# Side-chain edits in a nanobody directed at a TonB family protein

A binding site made largely of β-strands poses a mixed chemical problem: a partner must cover nonpolar side chains while accommodating nearby charges and exposed backbone groups. Here the target was a TonB family protein from Cellvibrionales, or possibly one domain of it. Its site interspersed valines with glutamates and lysines and was bordered by loops and a helix. The binder was a 126-residue nanobody, numbered sequentially rather than by an antibody scheme. All structures, and the effect of every edit on binding, were computed rather than measured.

Target sequence: MRKLVSCFSSLLMLFSYSVYAREFCEDEVPIKSVPPAYPRIESPVGHSGYVVIEFIIDYKGEVTSPKVVVAVSEPTGRFAEPFAEAAIAALNQWSYEPRQIACESSQKFVFELTE

Starting nanobody: QVQLVESGGGLVQAGGSLRLSCAASGRIFSSKNLGWFRQAQGKEREFVATIMRRSREQYYTNSVKGRFTISRDDATNTVYLQMNSLKPEDTAIYYCAALGSTDGFTNGYGYGYDYWGQGTQVTVSS

Computed backbone of the complex, before any changes:
């Protein structure tokens, strides 16, 4: 009785600790994805740039907790915020395979003006 | 309460080097992405570099690529910005910042960064 209770308690502590650790995703590929829309903003020059978003793929395969890590716009910074808005709007429409443990992921969205 | 403290700024000649340090509280350092921003007199604050907390991927603004390197040291809860081949255009107050918990934007180049140090001056003379 005493030995069984001790083993059970030790196993619970180790298991609980492992469950609290958040892991990185391992090259997860979305099962649904859409590209970000290029912002419709009047400008005398075209802008290019990129946005990096950190997010969580939850157990349902849904994108949660998106955070903009970087938003860059050139030749001016004017499009950085519009690019970030477009990237978040796109990422919120993405989905992944369901999983048992949520994982951290990131995505780079590149914005280039094509002719 | 001070959560992020920059140091290592100063006056340096063009072509020289400086290493900036950002000492973070253990809570901030362990849970958040950290980055460097700068603000030149009369200009808006701009992104310089960031390092992802877990993957350690590094991102830089184009004007500093190849010259600046961001790194983090878990033993001392410190993020560094090694600045080489400094130019007069690099003159600015440099800020350490930590990515916040909110999902929203901020305007300008400080998207989602809620924690900021006081800044350290870097002056590059010609």
């Amino acid at each position: 009785m005493r030995k069984l209770v001790s083993c059970f308690s030790s196993l619970l502590m180790l298991f609980s600790y492992s469950v609290y650790a958040r892991e990185f995703c391992e090259d997860e590929v979305p099962i649904k994805s859409v590209p970000p829309a290029y912002p419709r903003i009047e400008s005398p020059v075209g802008h290019s740039g990129y946005v990096v978003i950190e997010f969580i793929i939850d157990y349902k395969g849904e994108v949660t907790s998106p955070k903009v890590v970087v938003a860059v716009s050139e030749p001016t910074g004017r499009f950085a915020e519009p690019f970030a808005e477009a990237a978040i709007a796109a990422l919120n429409q993405w989905s992944y395979e369901p999983r048992q443990i949520a994982c951290e992921s990131s995505q780079k969205f590149v914005f280039e003006l094509t002719e | 309460q001070v959560q992020l403290v920059e140091s290592g700024g100063g006056l340096v000649q063009a072509g020289g080097s400086l290493r900036l340090s950002c000492a973070a509280s253990g809570r901030i350092f362990s849970s958040k992405n950290l980055g460097w921003f700068r603000q030149a007199q009369g200009k808006e604050r701009e992104f310089v570099a960031t390092i992802m907390r877990r993957s350690r991927e590094q991102y830089y603004t184009n004007s500093v690529k190849g010259r600046f390197t961001i790194s983090r040291d878990d033993a001392t809860n410190t993020v560094y910005l090694q600045m080489n081949s400094l130019k007069p255009e690099d003159t600015a107050i440099y800020y350490c910042a930590a990515l916040g918990s909110t999902d929203g934007f901020t305007n300008g180049y400080g998207y989602g960064y809620d924690y900021w140090g006081q800044g350290t001056q870097v002056t590059v003379s010609s």

Every edit was made in the binder. Each mutant was built on, and compared with, the best design so far, called the reference.

## 1. Thr50Gly and Arg53Thr

With Thr50Gly and Arg53Thr together, the nanobody was a much poorer predicted binder. Both positions lay in CDR2, where Thr50 had grazed target Val69 and Val70, and Arg53 had just reached target Glu104. The mutant could not be placed reliably on the target. Removing a β-branched side chain and a positive charge may have cost both loop support and electrostatic attraction, but the two effects could not be separated.

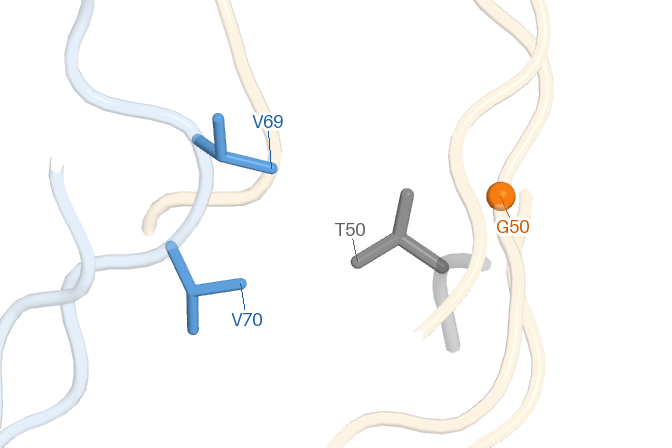
Thr50Gly near target Val69 and Val70, with the old side chain in gray, the new in orange and target residues in blue. In every panel, a dashed line is a polar contact in that particular model; the text counts only contacts that most of the models share.

## 2. Leu99Ala

Leu99Ala was computed to be unfavorable. In the reference, this CDR3 leucine rested against target Lys67 and Val69, whereas the alanine mutant had no well-defined binding mode. Leucine can cover both a valine and the hydrocarbon stem of a lysine, and a methyl group was probably too short to do so.

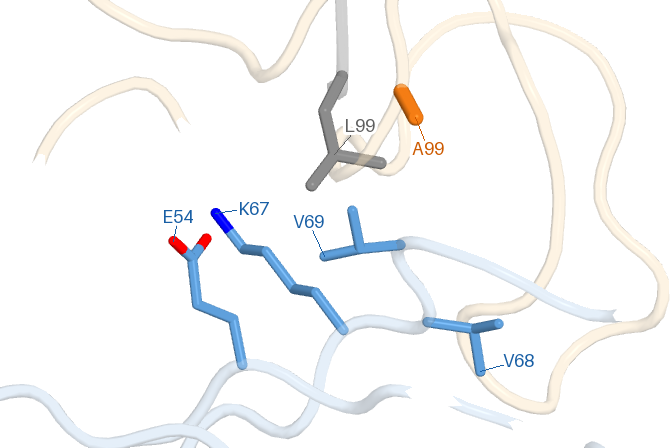
Leu99Ala beside target Glu54, Lys67, Val68 and Val69.

## 3. Ser101Pro and Tyr109Pro

The CDR3 pair Ser101Pro and Tyr109Pro was predicted to bind far worse. Ser101 had made only marginal contact with target Lys67, and Tyr109 had lain against target Gly77. No dependable complex emerged after the edits. Proline restricts the backbone and removes an amide hydrogen, so either edit might have distorted the loop.

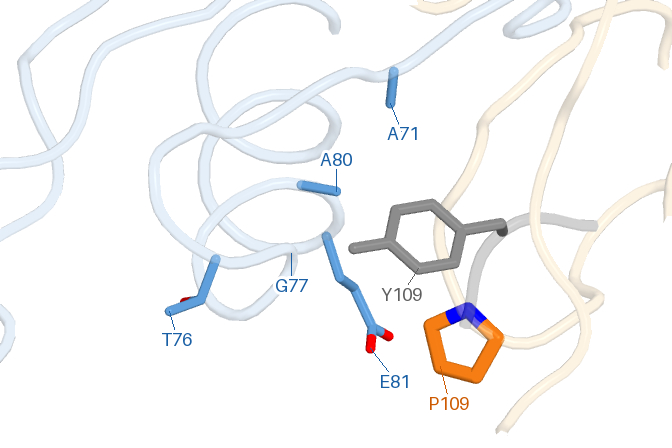
Tyr109Pro laid onto the reference pose, near target Ala71, Gly77 and Ala80.

## 4. Tyr113Arg

Tyr113Arg underperformed severely in silico. The CDR3 tyrosine had formed a hydrogen bond to the backbone of target Val69, and with arginine the binding orientation became uncertain. Arginine can also donate hydrogen bonds, but its flexible, charged side chain was presumably a poor substitute for a rigid ring beside a valine-rich strand.

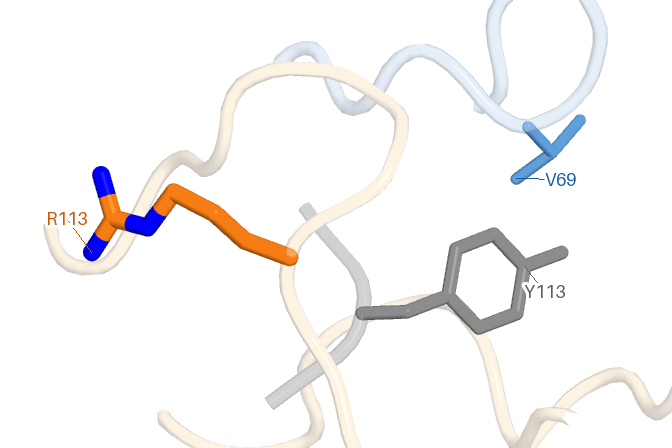
Tyr113Arg next to target Val69.

## 5. Tyr109Pro

Alone, Tyr109Pro left predicted binding essentially unchanged, and the reference was kept. The contact with target Gly77 disappeared, and proline found no lasting replacement. In CDR2, Arg53 took over from Ser55 against target Phe24, Tyr59 gained target Tyr50, and Met52 lost target Glu54. The ring at position 109 therefore seemed dispensable, which implicated Ser101Pro, alone or in combination, in the decline of mutant 3.

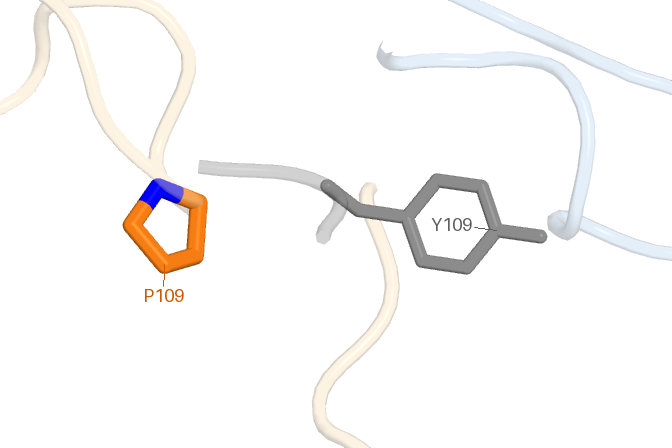
Tyr109Pro, with the old binder laid onto the new pose and no target residue near enough to draw.

## 6. Tyr113Asn

Tyr113Asn was predicted to diminish binding sharply. Where tyrosine had bonded to the backbone of target Val69, asparagine gave no trustworthy arrangement of the chains. Since neither a long nor a short hydrogen-bond donor could stand in, the position appeared to need the particular reach and aromatic surface of tyrosine.

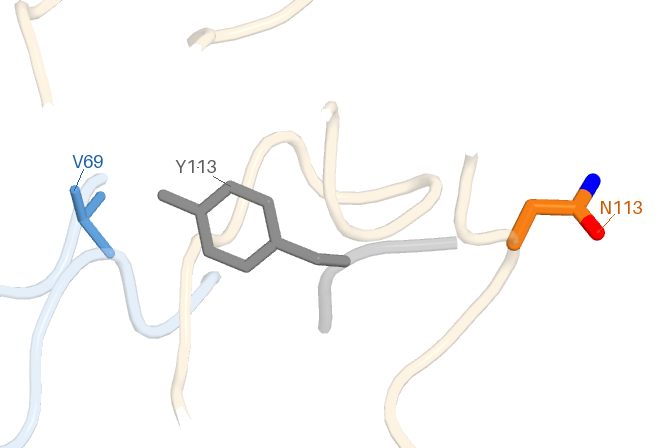
Tyr113Asn laid onto the reference pose beside target Val69.

## 7. Arg53Pro

Arg53Pro produced a far poorer predicted binder. The CDR2 arginine had only brushed target Glu104, yet its replacement left the complex without a settled orientation. So light a contact hardly explained the loss. Proline may have strained the loop, although this mutant and mutant 1 both also removed a positive charge near the target's glutamates.

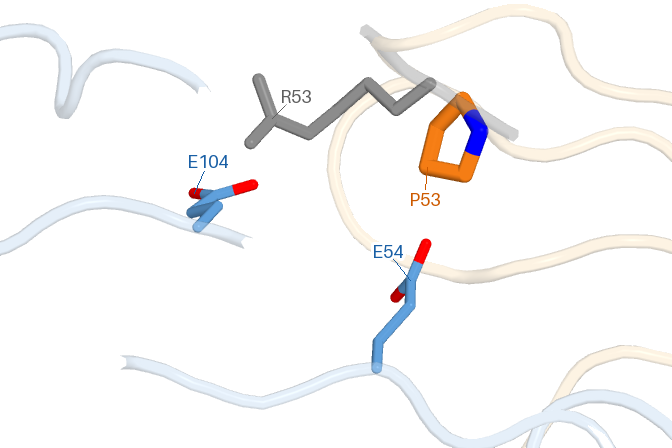
Arg53Pro near target Glu54 and Glu104.

## 8. Lys32Arg and Tyr109Gly

The combination of Lys32Arg and Tyr109Gly outperformed the reference in silico, and both edits were carried forward. Neither lysine nor arginine at CDR1 position 32 touched the target consistently, and glycine gave up the contact of Tyr109 with target Gly77.

The gains lay elsewhere in CDR3: Leu99 reached target Glu54 as Met52 in CDR2 left it, Asp103 met target Ser65, and Tyr111 met target Val70. A more flexible loop may have settled better against the strands, but neither edit was tested alone.

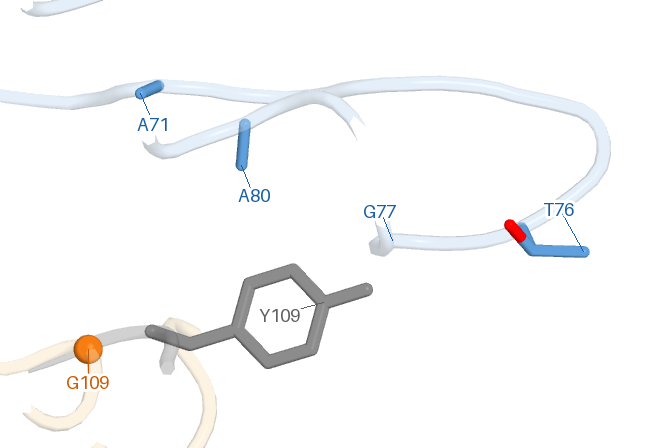
Tyr109Gly near target Ala71, Thr76, Gly77 and Ala80.

## 9. Thr102Leu

Thr102Leu was computed to be roughly neutral and was not retained. The CDR3 threonine had skimmed target Pro66 and Lys67, while leucine pressed more fully against Lys67. However, the binder shifted, separating Leu99 from target Glu54 and Asp103 from target Ser65, and breaking a backbone hydrogen bond between Gly104 and target Pro66. These losses plausibly offset the added packing.

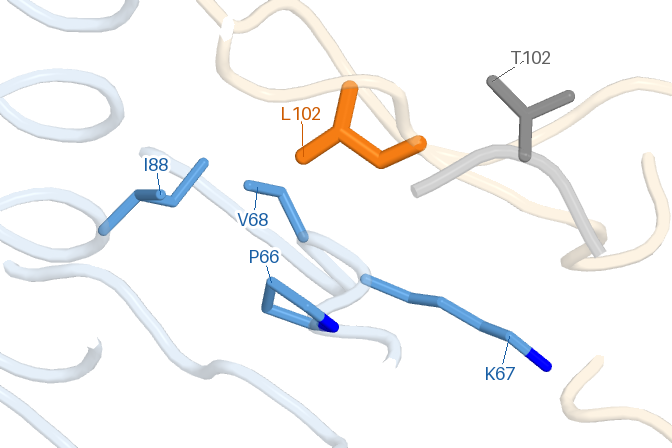
Thr102Leu among target Pro66, Lys67, Val68 and Ile88.

## 10. Asn33Phe and Gly112Ser

Together, Asn33Phe and Gly112Ser were computed to be strongly unfavorable. Asn33 in CDR1 had hydrogen-bonded to target Glu54, and the backbone of Gly112 in CDR3 had paired with that of target Val68. The mutant yielded no reliable model of the complex. Both edits added bulk close to the target's strands, so crowding at either position was possible.

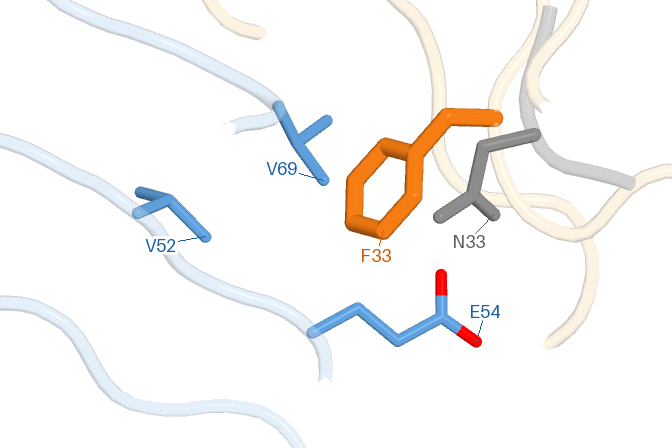
Asn33Phe beside target Val52, Glu54 and Val69.

## 11. Thr106Trp

Thr106Trp gave a better predicted binder and became the reference, keeping Arg32 and Gly109. At this stage, neither threonine nor tryptophan at this CDR3 position made persistent contact with the target. Arg53 gained a salt bridge to target Glu54, while Leu99 lost target Glu54, Tyr111 lost target Val70, and Gly112 lost its backbone bond to target Val68. The large indole may have acted through loop shape, but the contacts did not establish how.

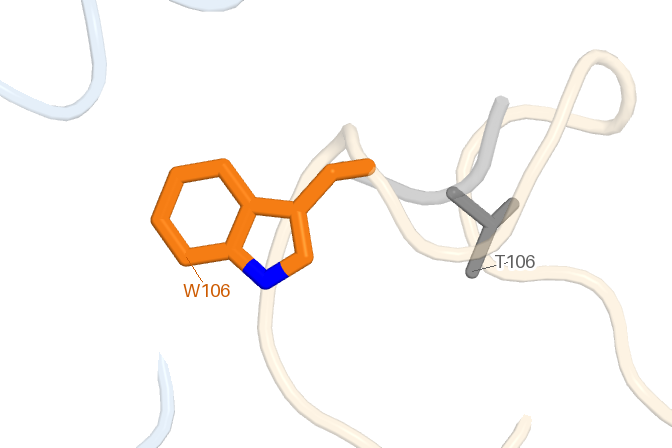
Thr106Trp, with no target residue near enough to draw.

## 12. Asn33Phe

On its own, Asn33Phe was predicted to bind much worse. The hydrogen bond to target Glu54 gave way to ring packing on target Val69. Arg32 moved against target Phe24 and Glu54 and paired with target Glu104, while Arg53 lost its salt bridges to both glutamates and Met52 lost target Val69. The ring seemed to compete with CDR2 for space, gaining a hydrophobic contact at its neighbors' expense.

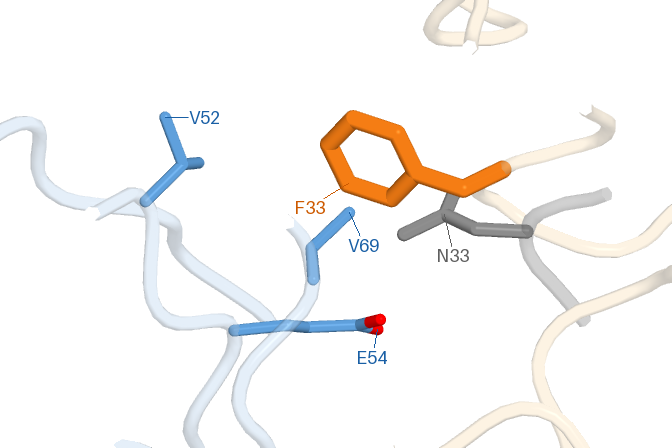
Asn33Phe with target Val52, Glu54 and Val69.

## 13. Met52Leu

Met52Leu underperformed in silico, although both side chains at this CDR2 position rested on target Val69. The adjacent Arg53 lost its contact with target Phe24 and its salt bridge to target Glu54. New contacts from the Gly100 backbone to target Lys67 and from Tyr111 to target Glu81 did not compensate. Unbranched methionine may have fitted the strand surface more easily than the forked leucine.

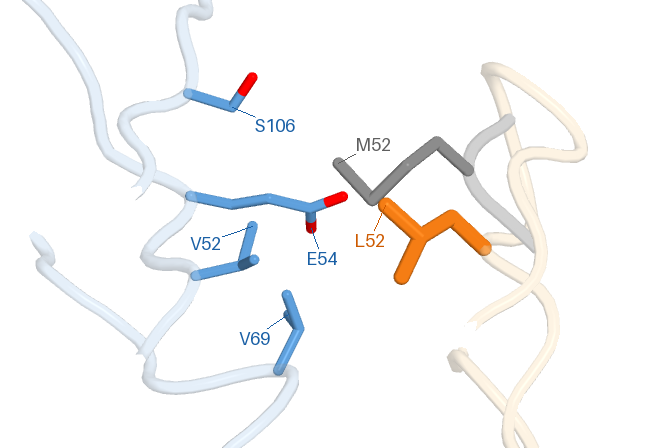
Met52Leu near target Val52, Glu54, Val69 and Ser106.

## 14. Arg54Leu

Arg54Leu made no appreciable difference to predicted binding and was set aside. Like arginine, leucine at this CDR2 position lay against target Phe24, and it also touched target Glu104. Ser55 gained contact with the same phenylalanine, while Arg53 lost that contact and its salt bridge to target Glu54. Nonpolar contact thus seemed adequate at position 54, and losing that salt bridge was not always costly.

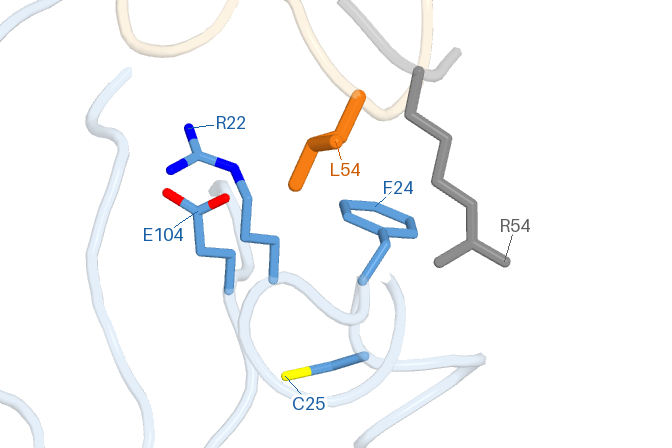
Arg54Leu near target Arg22, Phe24, Cys25 and Glu104.

## 15. Thr102Tyr

Thr102Tyr was predicted to diminish binding greatly. Despite its size, tyrosine made no more than the glancing contact with target Lys67 that threonine had made, and Arg53 lost its salt bridge to target Glu54. Because mutant 14 had tolerated that loss, the contacts left the decline largely unexplained. A rigid ring may have disturbed CDR3 more than leucine had in the earlier reference.

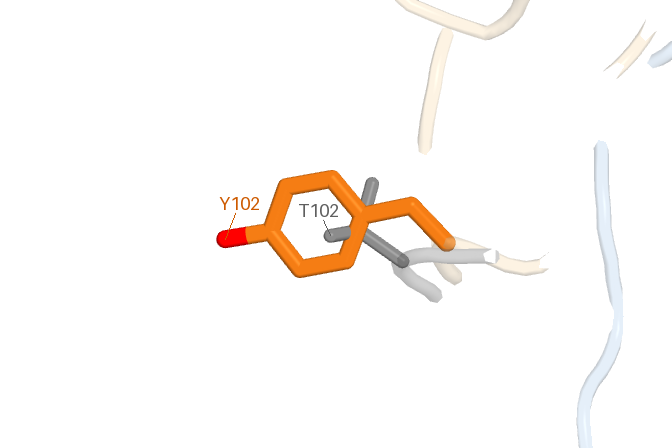
Thr102Tyr, with no target residue close enough to be shown.

## 16. Asn33Phe and Leu99Asp

The mutant carrying Asn33Phe and Leu99Asp was a much poorer predicted binder. Phe33 traded the hydrogen bond to target Glu54 for packing on target Lys67 and Val69. Asp99 kept the contact that leucine had made with target Lys67 and added a salt bridge to it.

The binder shifted, and Arg32 paired with target Glu54 but also approached the like charge of target Lys67. Arg53 lost target Phe24 and its bridges to target Glu54 and Glu104. The new ion pairs did not rescue Asn33Phe, and the effect of Asp99 alone remained unknown.

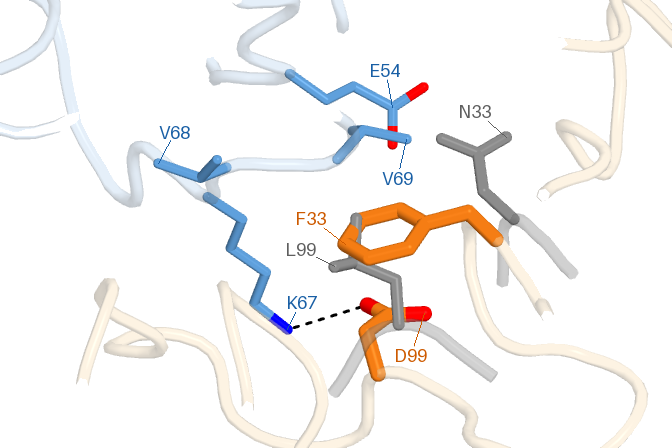
Asn33Phe and Leu99Asp beside target Glu54, Lys67, Val68 and Val69.

## 17. Tyr59Arg

Tyr59Arg was computed to be highly unfavorable. The CDR2 tyrosine had covered target Tyr50, Val52 and Val70, and the arginine mutant had no convincing placement on the target. That largely nonpolar patch probably suited an aromatic ring better than a charged group, especially with target Lys108 nearby.

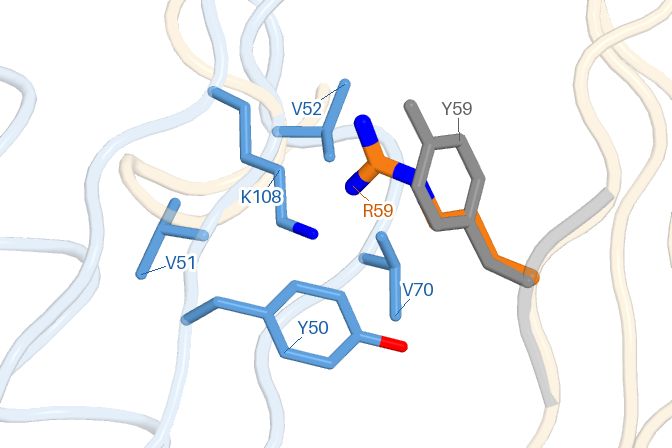
Tyr59Arg laid onto the reference pose, near target Tyr50, Val52, Val70 and Lys108.

## 18. Arg54Lys

Arg54Lys was predicted to boost binding and was retained. Lysine preserved the packing on target Phe24 and added a hydrogen bond to the backbone of target Cys25. Tyr113 also gained packing on target Val69, while Asn33 lost its hydrogen bond to target Glu54. Lysine apparently combined the nonpolar contact available to arginine and leucine with a well-placed donor. The improvement also suggested that Asn33Phe had suffered more from bulk than from the missing hydrogen bond.

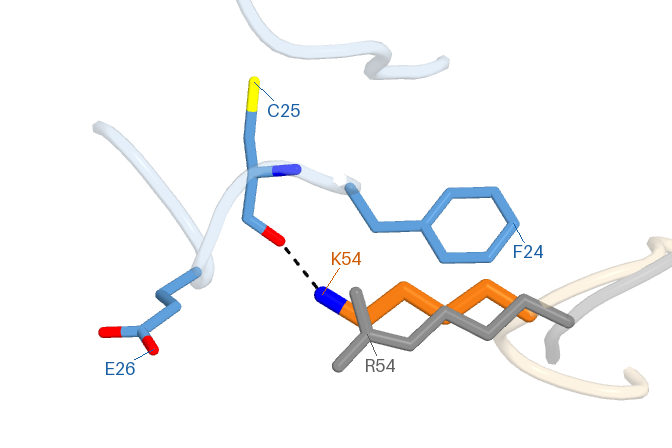
Arg54Lys beside target Phe24, Cys25 and Glu26.

## The final design

Mutant 18 was the best design overall, carrying Lys32Arg, Arg54Lys, Thr106Trp and Tyr109Gly. It was predicted to bind far better than the starting nanobody, although its modelled interface was only moderately certain. In this complex, Trp106 did reach the target, lying against Val68, Glu81 and Ala84.

Final nanobody: QVQLVESGGGLVQAGGSLRLSCAASGRIFSSRNLGWFRQAQGKEREFVATIMRKSREQYYTNSVKGRFTISRDDATNTVYLQMNSLKPEDTAIYYCAALGSTDGFWNGGGYGYDYWGQGTQVTVSS

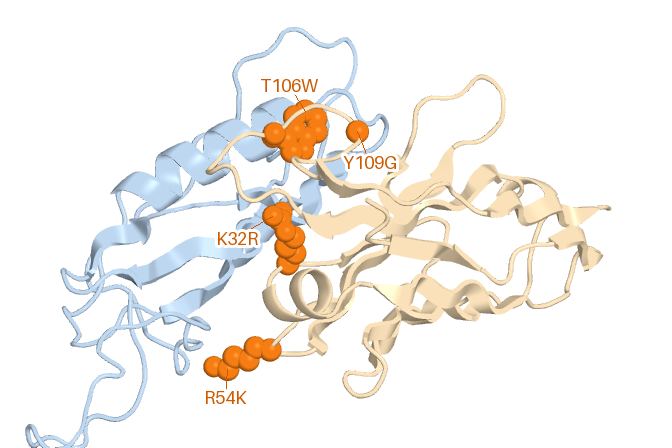
The final complex, with the target in pale blue, the binder in pale orange and side chains that differ from the start as orange spheres.

## What the predictions favored at this site

The predictions favored nonpolar coverage of the target's valine-rich strands, combined with hydrogen bonds to its backbone. Target Val69 was central, contacted by binder Asn33, Met52, Leu99 and Tyr113. The preferred side chains were a small one at 33, flexible methionine at 52, leucine at 99 and tyrosine at 113. Binder Tyr59 supplied an aromatic cover for target Tyr50, Val52 and Val70. Binder Phe47, Tyr60, Gly104 and Tyr111 also contributed contacts but were never varied.

Around this core, the computed preferences were for binder Arg53 opposite target Glu54 and Glu104, Lys54 against target Phe24 and Cys25, and Trp106 toward the helix. Binder position 109 needed no large side chain, and glycine there was favored together with Arg32.

The predictions argued against aromatic bulk at binder positions 33 and 102, branching at 52, shortening Leu99, replacing Tyr59 with arginine or Tyr113 with arginine or asparagine, and proline at 53 and probably 101. An added contact offered little when it displaced its neighbors.